A phenylalanine on one of the target's strands offers its flat ring to the binder, whose second and third helices both reach it. The target is a cold-shock domain (CSD) protein from Pseudomonas, and the binder is a helical minibinder of 93 residues.

Target sequence: MSIRHQGTIKWFSEDKGFGFIIPQEGPDLFIHTNSFESRSFRGPNEGQLVSYQLIVGPKGFEAGQVRER

Starting binder sequence: SLSEAEIARKLRGLIARLKAIKKEAQEDDDADPDALERRRQDVIQELRRVVEGSGMDVTEFIRRNLALVTEAQDLFKVIWLAVDEKERKRAAQ

Predicted structure:
């Protein structure tokens, strides 16, 4: 069972295809267009509560499988 | 697996490398963004090796090394944004 964490969307730029999540603990996490679960997510608004899986990816510490809360 | 002291030493080394990349990205308008990105990616690959060598999952790794991880991640972010801006300016020429 994968560990999921909670955080909020800091910002996301559709033009650039990336953004960041503010986690409950630790540094801001990279997200990109492919980080979101398509079924549950309607769009990455600043301040949106999300859950995610924490990974080390090609941009550093990243959030994957991001879900709207 | 790596000791806590070895992990901290490796993280400090990565941070020093990132600071050098950041300085070039911010101060040298002619710096090649492809070269800067390759150097940043090399540091990320070493970070992955440190996390793997620690025997910790990523959550525990961050928790146990919070200050150093936060500093490294802030540097990754600043460098990524600077490289992205250089690439966009090059594409617009």
């Amino acid at each position: 069972m994968s560990i999921r964490h909670q955080g909020t969307i800091k910002w996301f730029s559709e033009d650039k295809g990336f953004g960041f999540i503010i986690p409950q603990e630790g540094p801001d996490l990279f997200i990109h267009t492919n980080s979101f679960e398509s079924r549950s997510f309607r769009g990455p608004n600043e301040g949106q509560l999300v859950s995610y899986q924490l990974i080390v990816g090609p941009k550093g510490f990243e959030a994957g499988q991001v879900r709207e809360r | 697996s790596l000791s806590e002291a070895e992990i901290a030493r490796k993280l400090r080394g990565l941070i020093a490398r990132l600071k050098a990349i950041k300085k070039e990205a911010q101060e040298d308008d002619d710096a090649d963004p492809d070269a800067l990105e390759r150097r940043r990616q090399d540091v990320i690959q070493e970070l992955r090796r440190v996390v793997e060598g620690s025997g910790m999952d990523v959550t525990e790794f961050i928790r146990r090394n919070l200050a150093l991880v936060t500093e490294a991640q802030d540097l990754f972010k600043v460098i990524w944004l600077a490289v992205d801006e250089k690439e966009r300016k090059r594409a617009a020429q």

Every structure and binding effect described here is computed, not measured. Each variant is compared with the parent sequence, meaning the best design so far, and all mutations are in the binder.

Gln73, on the third helix, lies against target Pro27 and Phe61 and hydrogen-bonds to the target backbone at Asp28 and Phe61. What does Gln73Ile do to binding? It is predicted to impair binding severely, and the parent sequence stays. The variant has no reliable placement on the target, probably because an isoleucine side chain cannot make those hydrogen bonds.

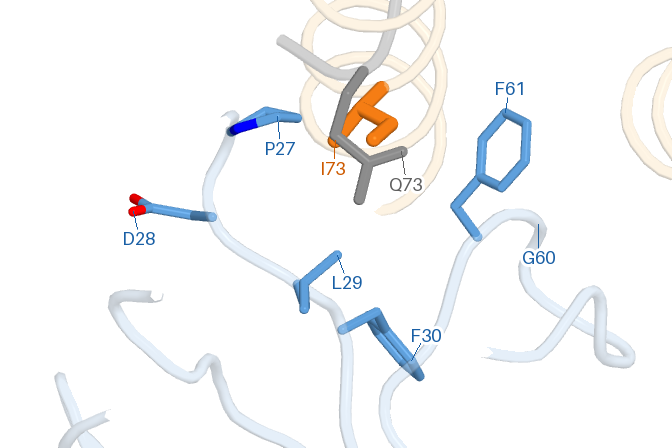
Gln73Ile, with the old side chain in gray, the new one in orange, and target residues including Pro27, Asp28 and Phe61 in blue. The close-ups each come from a single predicted structure, whose polar contacts are dashed; only those that persist from model to model count as bonds in the text.

Phe76, a turn further along, rests on Gly60 in a target loop. Would Phe76Leu make a stronger or a weaker candidate? Neither; it seems equivalent in the prediction and is not kept. Leucine only grazes target Lys59 and Gly60, which suggests that the ring adds little in this parent sequence.

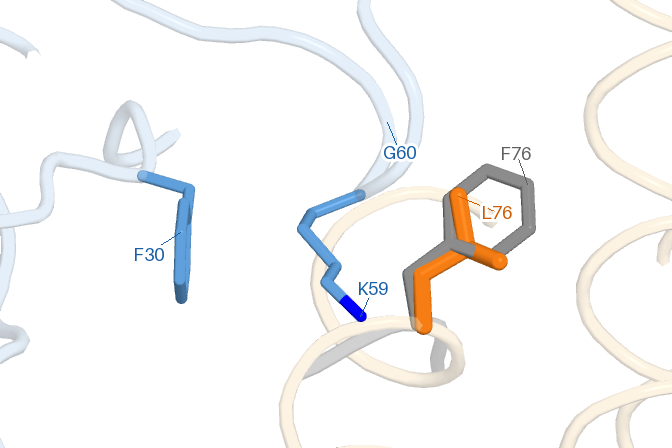
Phe76Leu beside target Phe30, Lys59 and Gly60.

Val51, on the second helix, just brushes target Val56. Does Val51Phe strengthen binding? No, predicted binding gets much weaker. The ring settles against Val56, but the distant binder residue Leu81 loses target Phe18. The added bulk may tilt the binder away from the other end of the site.

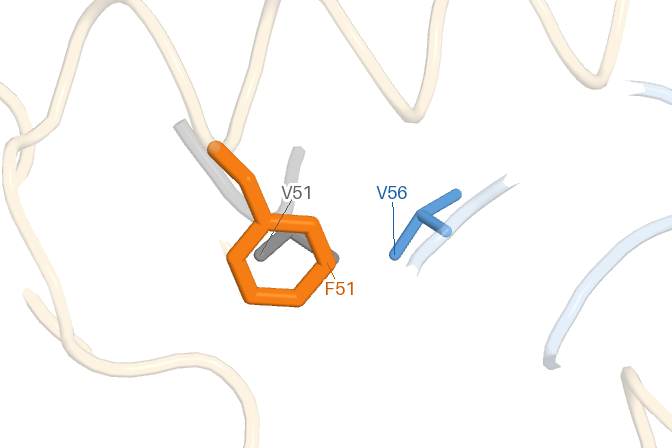
Val51Phe next to target Val56.

Arg88, late in the third helix, lies against target Lys16 although both are positively charged. If Arg88Tyr were made, would you call the result a stronger or weaker binder? Much weaker, by prediction, with no dependable bound arrangement. Removing a repulsion might have been expected to help, and the contacts do not explain the loss.

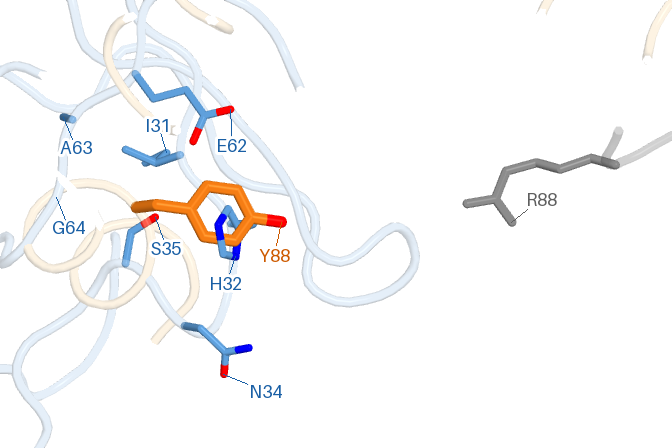
Arg88Tyr overlaid on the parent sequence's pose, with target residues including His32, Asn34 and Glu62.

Binder Lys77 leans on target Phe20 and forms a salt bridge with target Asp28, though it is also near the target's positive Lys10. Would one anticipate Lys77Ile to bind less well than the parent sequence? Yes, far weaker binding is predicted. Where the variant sits is uncertain. Lysine probably suits this spot because its long stem covers the ring while its tip meets the acid, and isoleucine is short and uncharged.

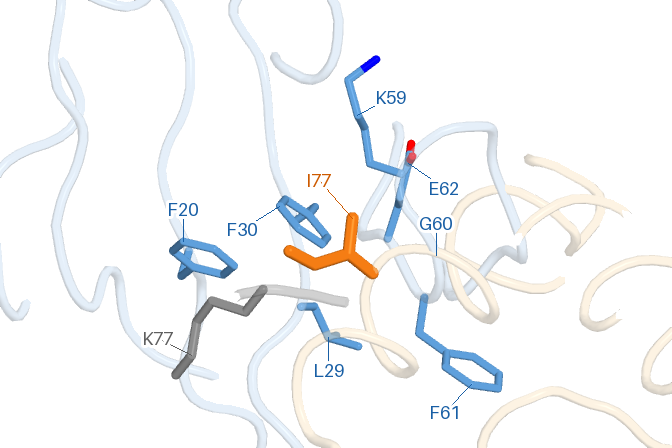
Lys77Ile overlaid on the parent sequence's pose, with target residues including Phe20, Phe30 and Phe61.

Leu81, on the third helix, contacts target Phe18. How does Leu81Met affect binding? It leaves computed binding essentially unchanged, and leucine stays. Methionine finds no lasting partner on the target, so the contact with Phe18 appears to be dispensable by itself.

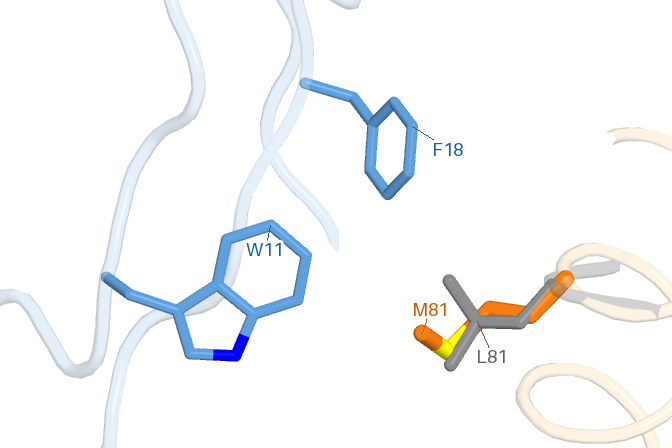
Leu81Met with target Trp11 and Phe18.

Back at binder Gln73, the amide bonds to the target backbone beside Pro27. Would Gln73Val be a stronger or a weaker candidate? Far weaker, the prediction suggests. As with isoleucine, no trustworthy complex emerges, consistent with a branched hydrocarbon leaving the backbone's polar groups without partners.

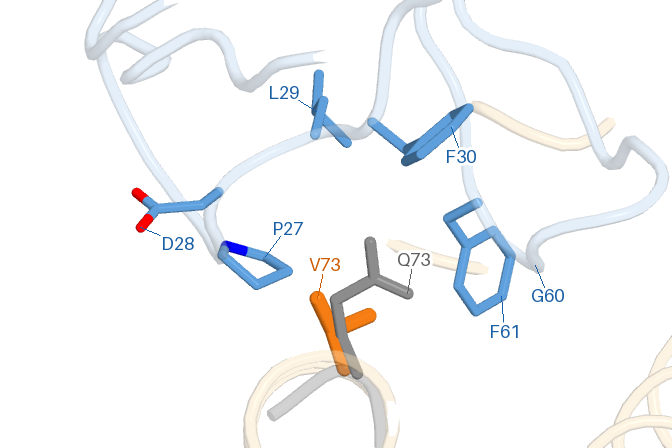
Gln73Val among target Pro27, Asp28, Phe30 and Phe61.

Asp84, on the third helix, makes only glancing contact with target Lys16 and Phe18. Does Asp84Lys strengthen binding? No, modelled binding stays about the same, and the mutation is dropped. The lysine holds no steady contact, so it may avoid the like charge of Lys16 by turning toward solvent.

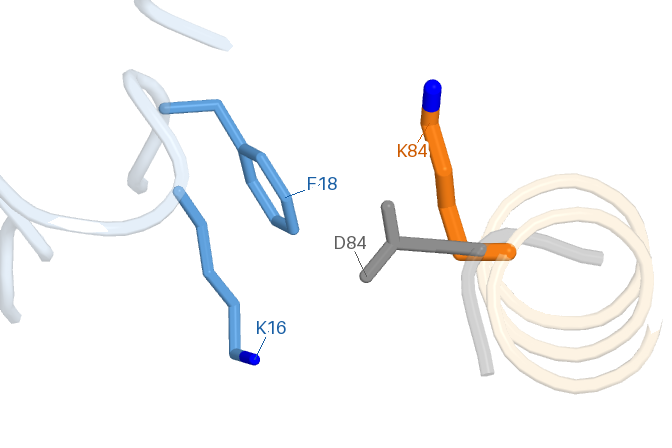
Asp84Lys near target Lys16 and Phe18.

Val58, early in the third helix, sits on a hydrophobic patch formed by target Leu54, Val56 and Phe61. With Val58Trp, would you call the result a stronger or weaker binder? Weaker, as computed. Tryptophan touches the same residues, and binder Arg63 gains contact with target Glu25. The large ring may force a shift at a spot that valine already fills.

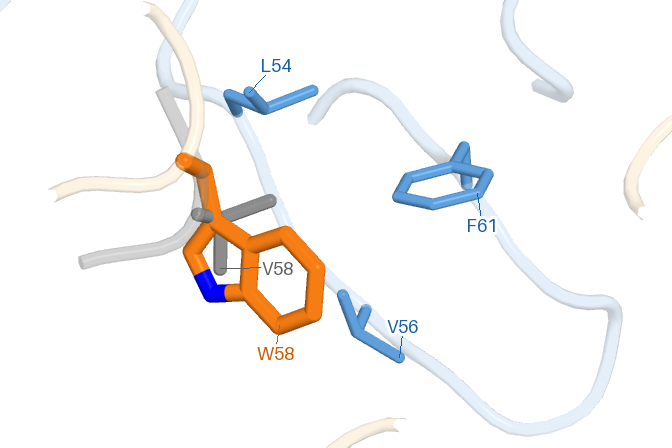
Val58Trp against target Leu54, Val56 and Phe61.

Ile62, one turn along that helix, touches target Leu54 and Phe61. Would one anticipate Ile62Met to bind less well than the parent sequence? No; better binding is predicted, and this variant becomes the parent sequence. Methionine keeps those partners and also reaches target Pro27, probably because its longer, unbranched chain can follow the nonpolar surface. Nearby, binder Val58 trades target Val56 for Ile55, binder Leu66 meets target Glu25, and binder Val69 leaves Pro27.

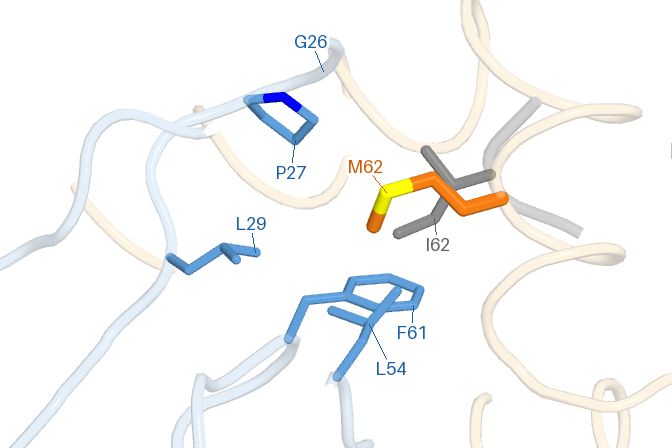
Ile62Met with target Pro27, Leu29, Leu54 and Phe61.

Binder Thr59 touches His5, on a target strand, and hydrogen-bonds to it. What does Thr59Asp do to binding? It leaves predicted binding much as it was, so threonine remains. Aspartate still hydrogen-bonds to His5 and now rests against target Ile3, which suggests that either small polar side chain can serve here.

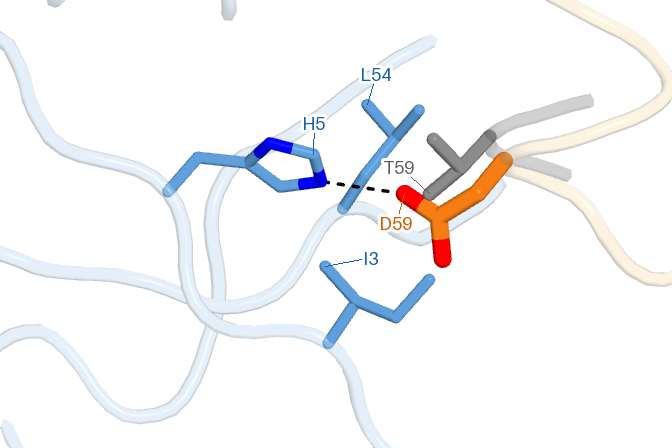
Thr59Asp with target Ile3, His5 and Leu54.

Binder Phe76 still lies over target Gly60. Would Phe76Tyr be a stronger or a weaker candidate? Weaker, it seems from the prediction. Tyrosine stays on Gly60 and binder Arg40 gains a hydrogen bond to the backbone of target Pro58, but binder Val58 loses target Ile55. Since leucine is tolerated in the starting design, the trouble may be fitting a polar hydroxyl against this loop.

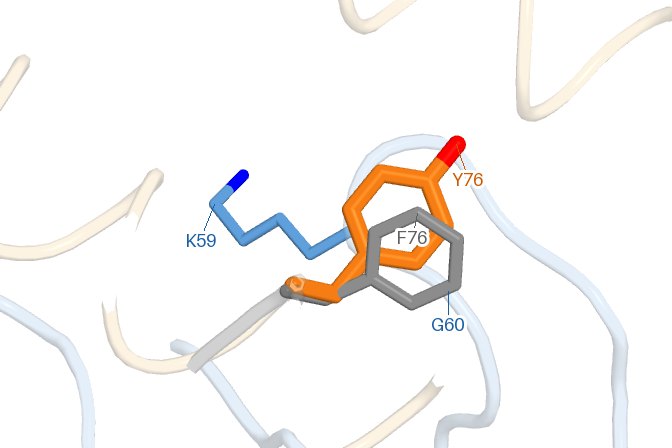
Phe76Tyr beside target Lys59 and Gly60.

Binder Val58 now contacts target Leu54, Ile55 and Phe61. Does Val58Tyr strengthen binding? No, computed binding gets far weaker. Tyrosine lies along target Leu54, Ile55 and Val56 and gives up Phe61. Together with the tryptophan result, this suggests that large aromatic side chains fit the position poorly.

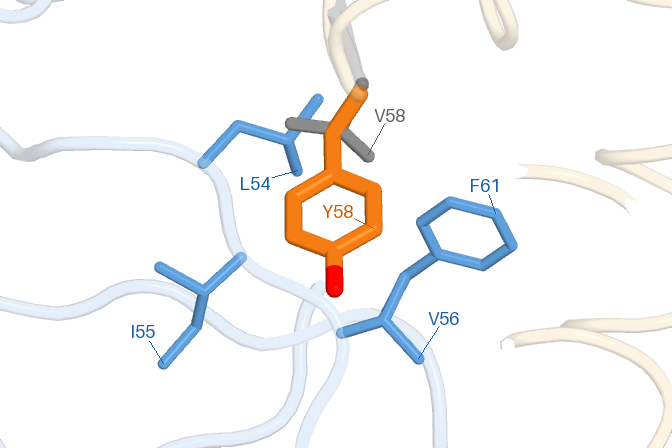
Val58Tyr with target Leu54, Ile55, Val56 and Phe61.

Trp80, on the third helix, spans target Phe18 and Lys59. If Trp80Ala were made, would you call the result a stronger or weaker binder? Stronger, by prediction, and it joins Ile62Met in the parent sequence. Alanine sits on target Phe30, which binder Phe76 now reaches too, while binder Leu66 leaves target Glu25. Removing the bulky ring plausibly lets the helix settle closer to the target's aromatic face.

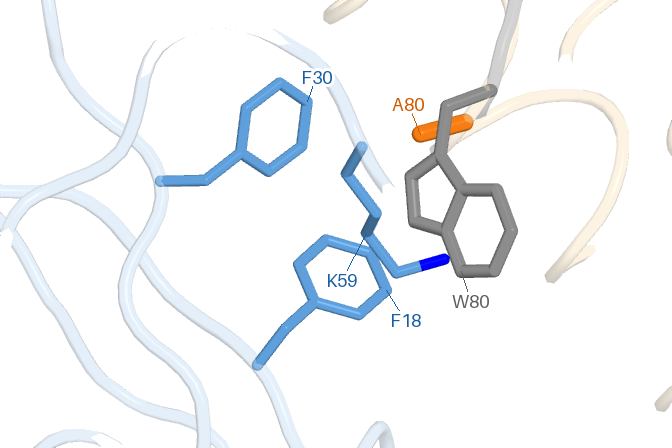
Trp80Ala with target Phe18, Phe30 and Lys59.

In this parent sequence, binder Asp84 lies against target Lys16 and forms a salt bridge with it. Would one anticipate Asp84Tyr to bind less well? No, comparable binding is predicted, and aspartate stays. Tyrosine contacts target Asp15 and Lys16, binder Arg48 loses target Val56, and binder Arg88 is no longer close to the charge of Lys16. The gains and losses may simply cancel.

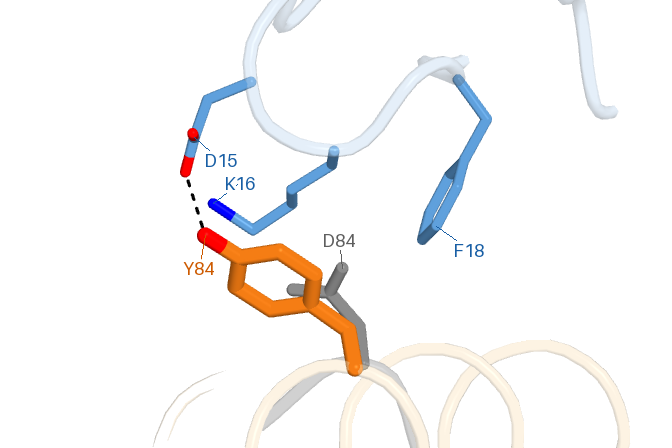
Asp84Tyr near target Asp15, Lys16 and Phe18.

Binder Met62 nestles among target Pro27, Leu54 and Phe61. What happens to binding with Met62Glu? It is greatly impaired in the prediction. Glutamate retains only Leu54, although binder Thr59 picks up target Ile3. Both isoleucine and methionine reach Phe61, so the likely problem is placing a charge on a nonpolar patch.

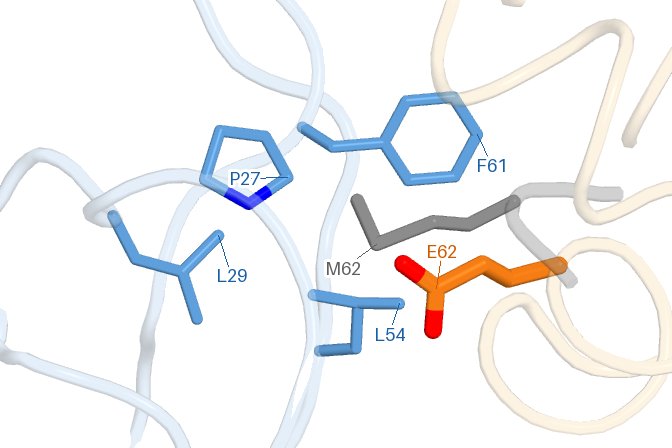
Met62Glu with target Pro27, Leu29, Leu54 and Phe61.

Binder Gln73 now touches target Phe30 as well as Pro27 and Phe61, and keeps its hydrogen bonds to the target backbone. Would Gln73Asn be a stronger or a weaker candidate? Much weaker, according to the prediction. Asparagine preserves the bonds but misses Phe30. Binder Phe76 also loses Phe30, binder Val58 loses target Ile55, and binder Arg40 loses its hydrogen bond to the backbone of target Lys59. The shorter amide may reach its partners only by pulling the binder out of position.

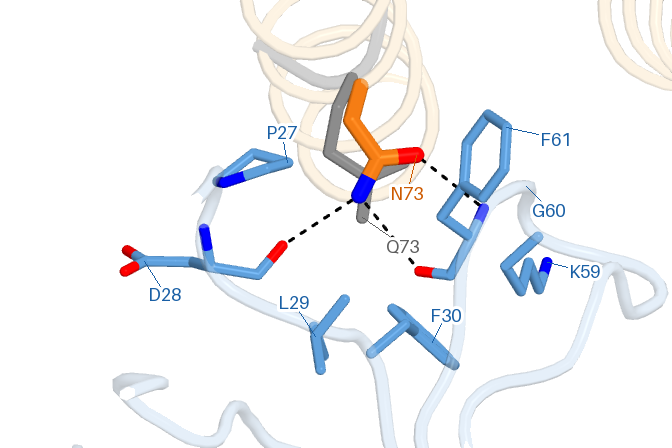
Gln73Asn among target Pro27, Asp28, Phe30, Lys59 and Phe61.

The best design overall is Ile62Met/Trp80Ala, which is predicted to bind far better than the start.

Final binder sequence: SLSEAEIARKLRGLIARLKAIKKEAQEDDDADPDALERRRQDVIQELRRVVEGSGMDVTEFMRRNLALVTEAQDLFKVIALAVDEKERKRAAQ

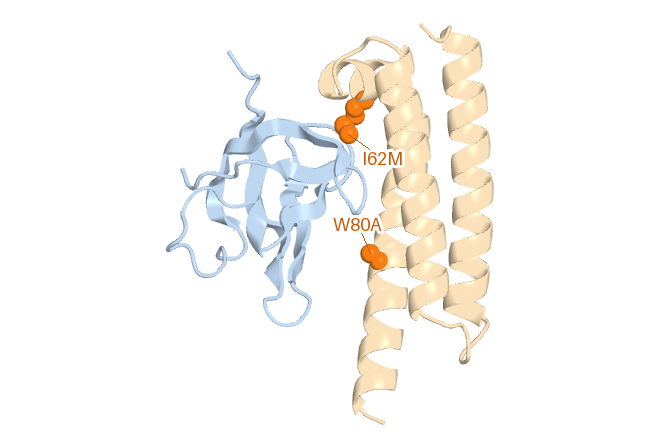
The whole final complex, with the target in pale blue, the binder in pale orange, and binder Met62 and Ala80 as orange spheres.

The predictions favor a binder that lays its third helix closely across target Phe61 and Phe30, with well-placed polar anchors. Binder position 73 calls for glutamine, which combines an amide for the target backbone with enough length to reach it comfortably. Position 77 favors lysine, lying over target Phe20 and Phe30 and pairing with Asp28. On the hydrophobic patch around target Leu54 and Phe61, the preferred residues are a flexible, nonpolar methionine at binder position 62 and a compact valine at 58. At 80, a small alanine does better than tryptophan.

Binder positions 59, 81 and 84 tolerate the replacements tried, and 76 accepts leucine in the starting design. Arg88 is best retained, though the reason is unclear. The predictions argue against aromatic bulk at 51 or 58, tyrosine at 76, a negative charge at 62, and shorter or purely hydrophobic replacements for the anchors at 73 and 77.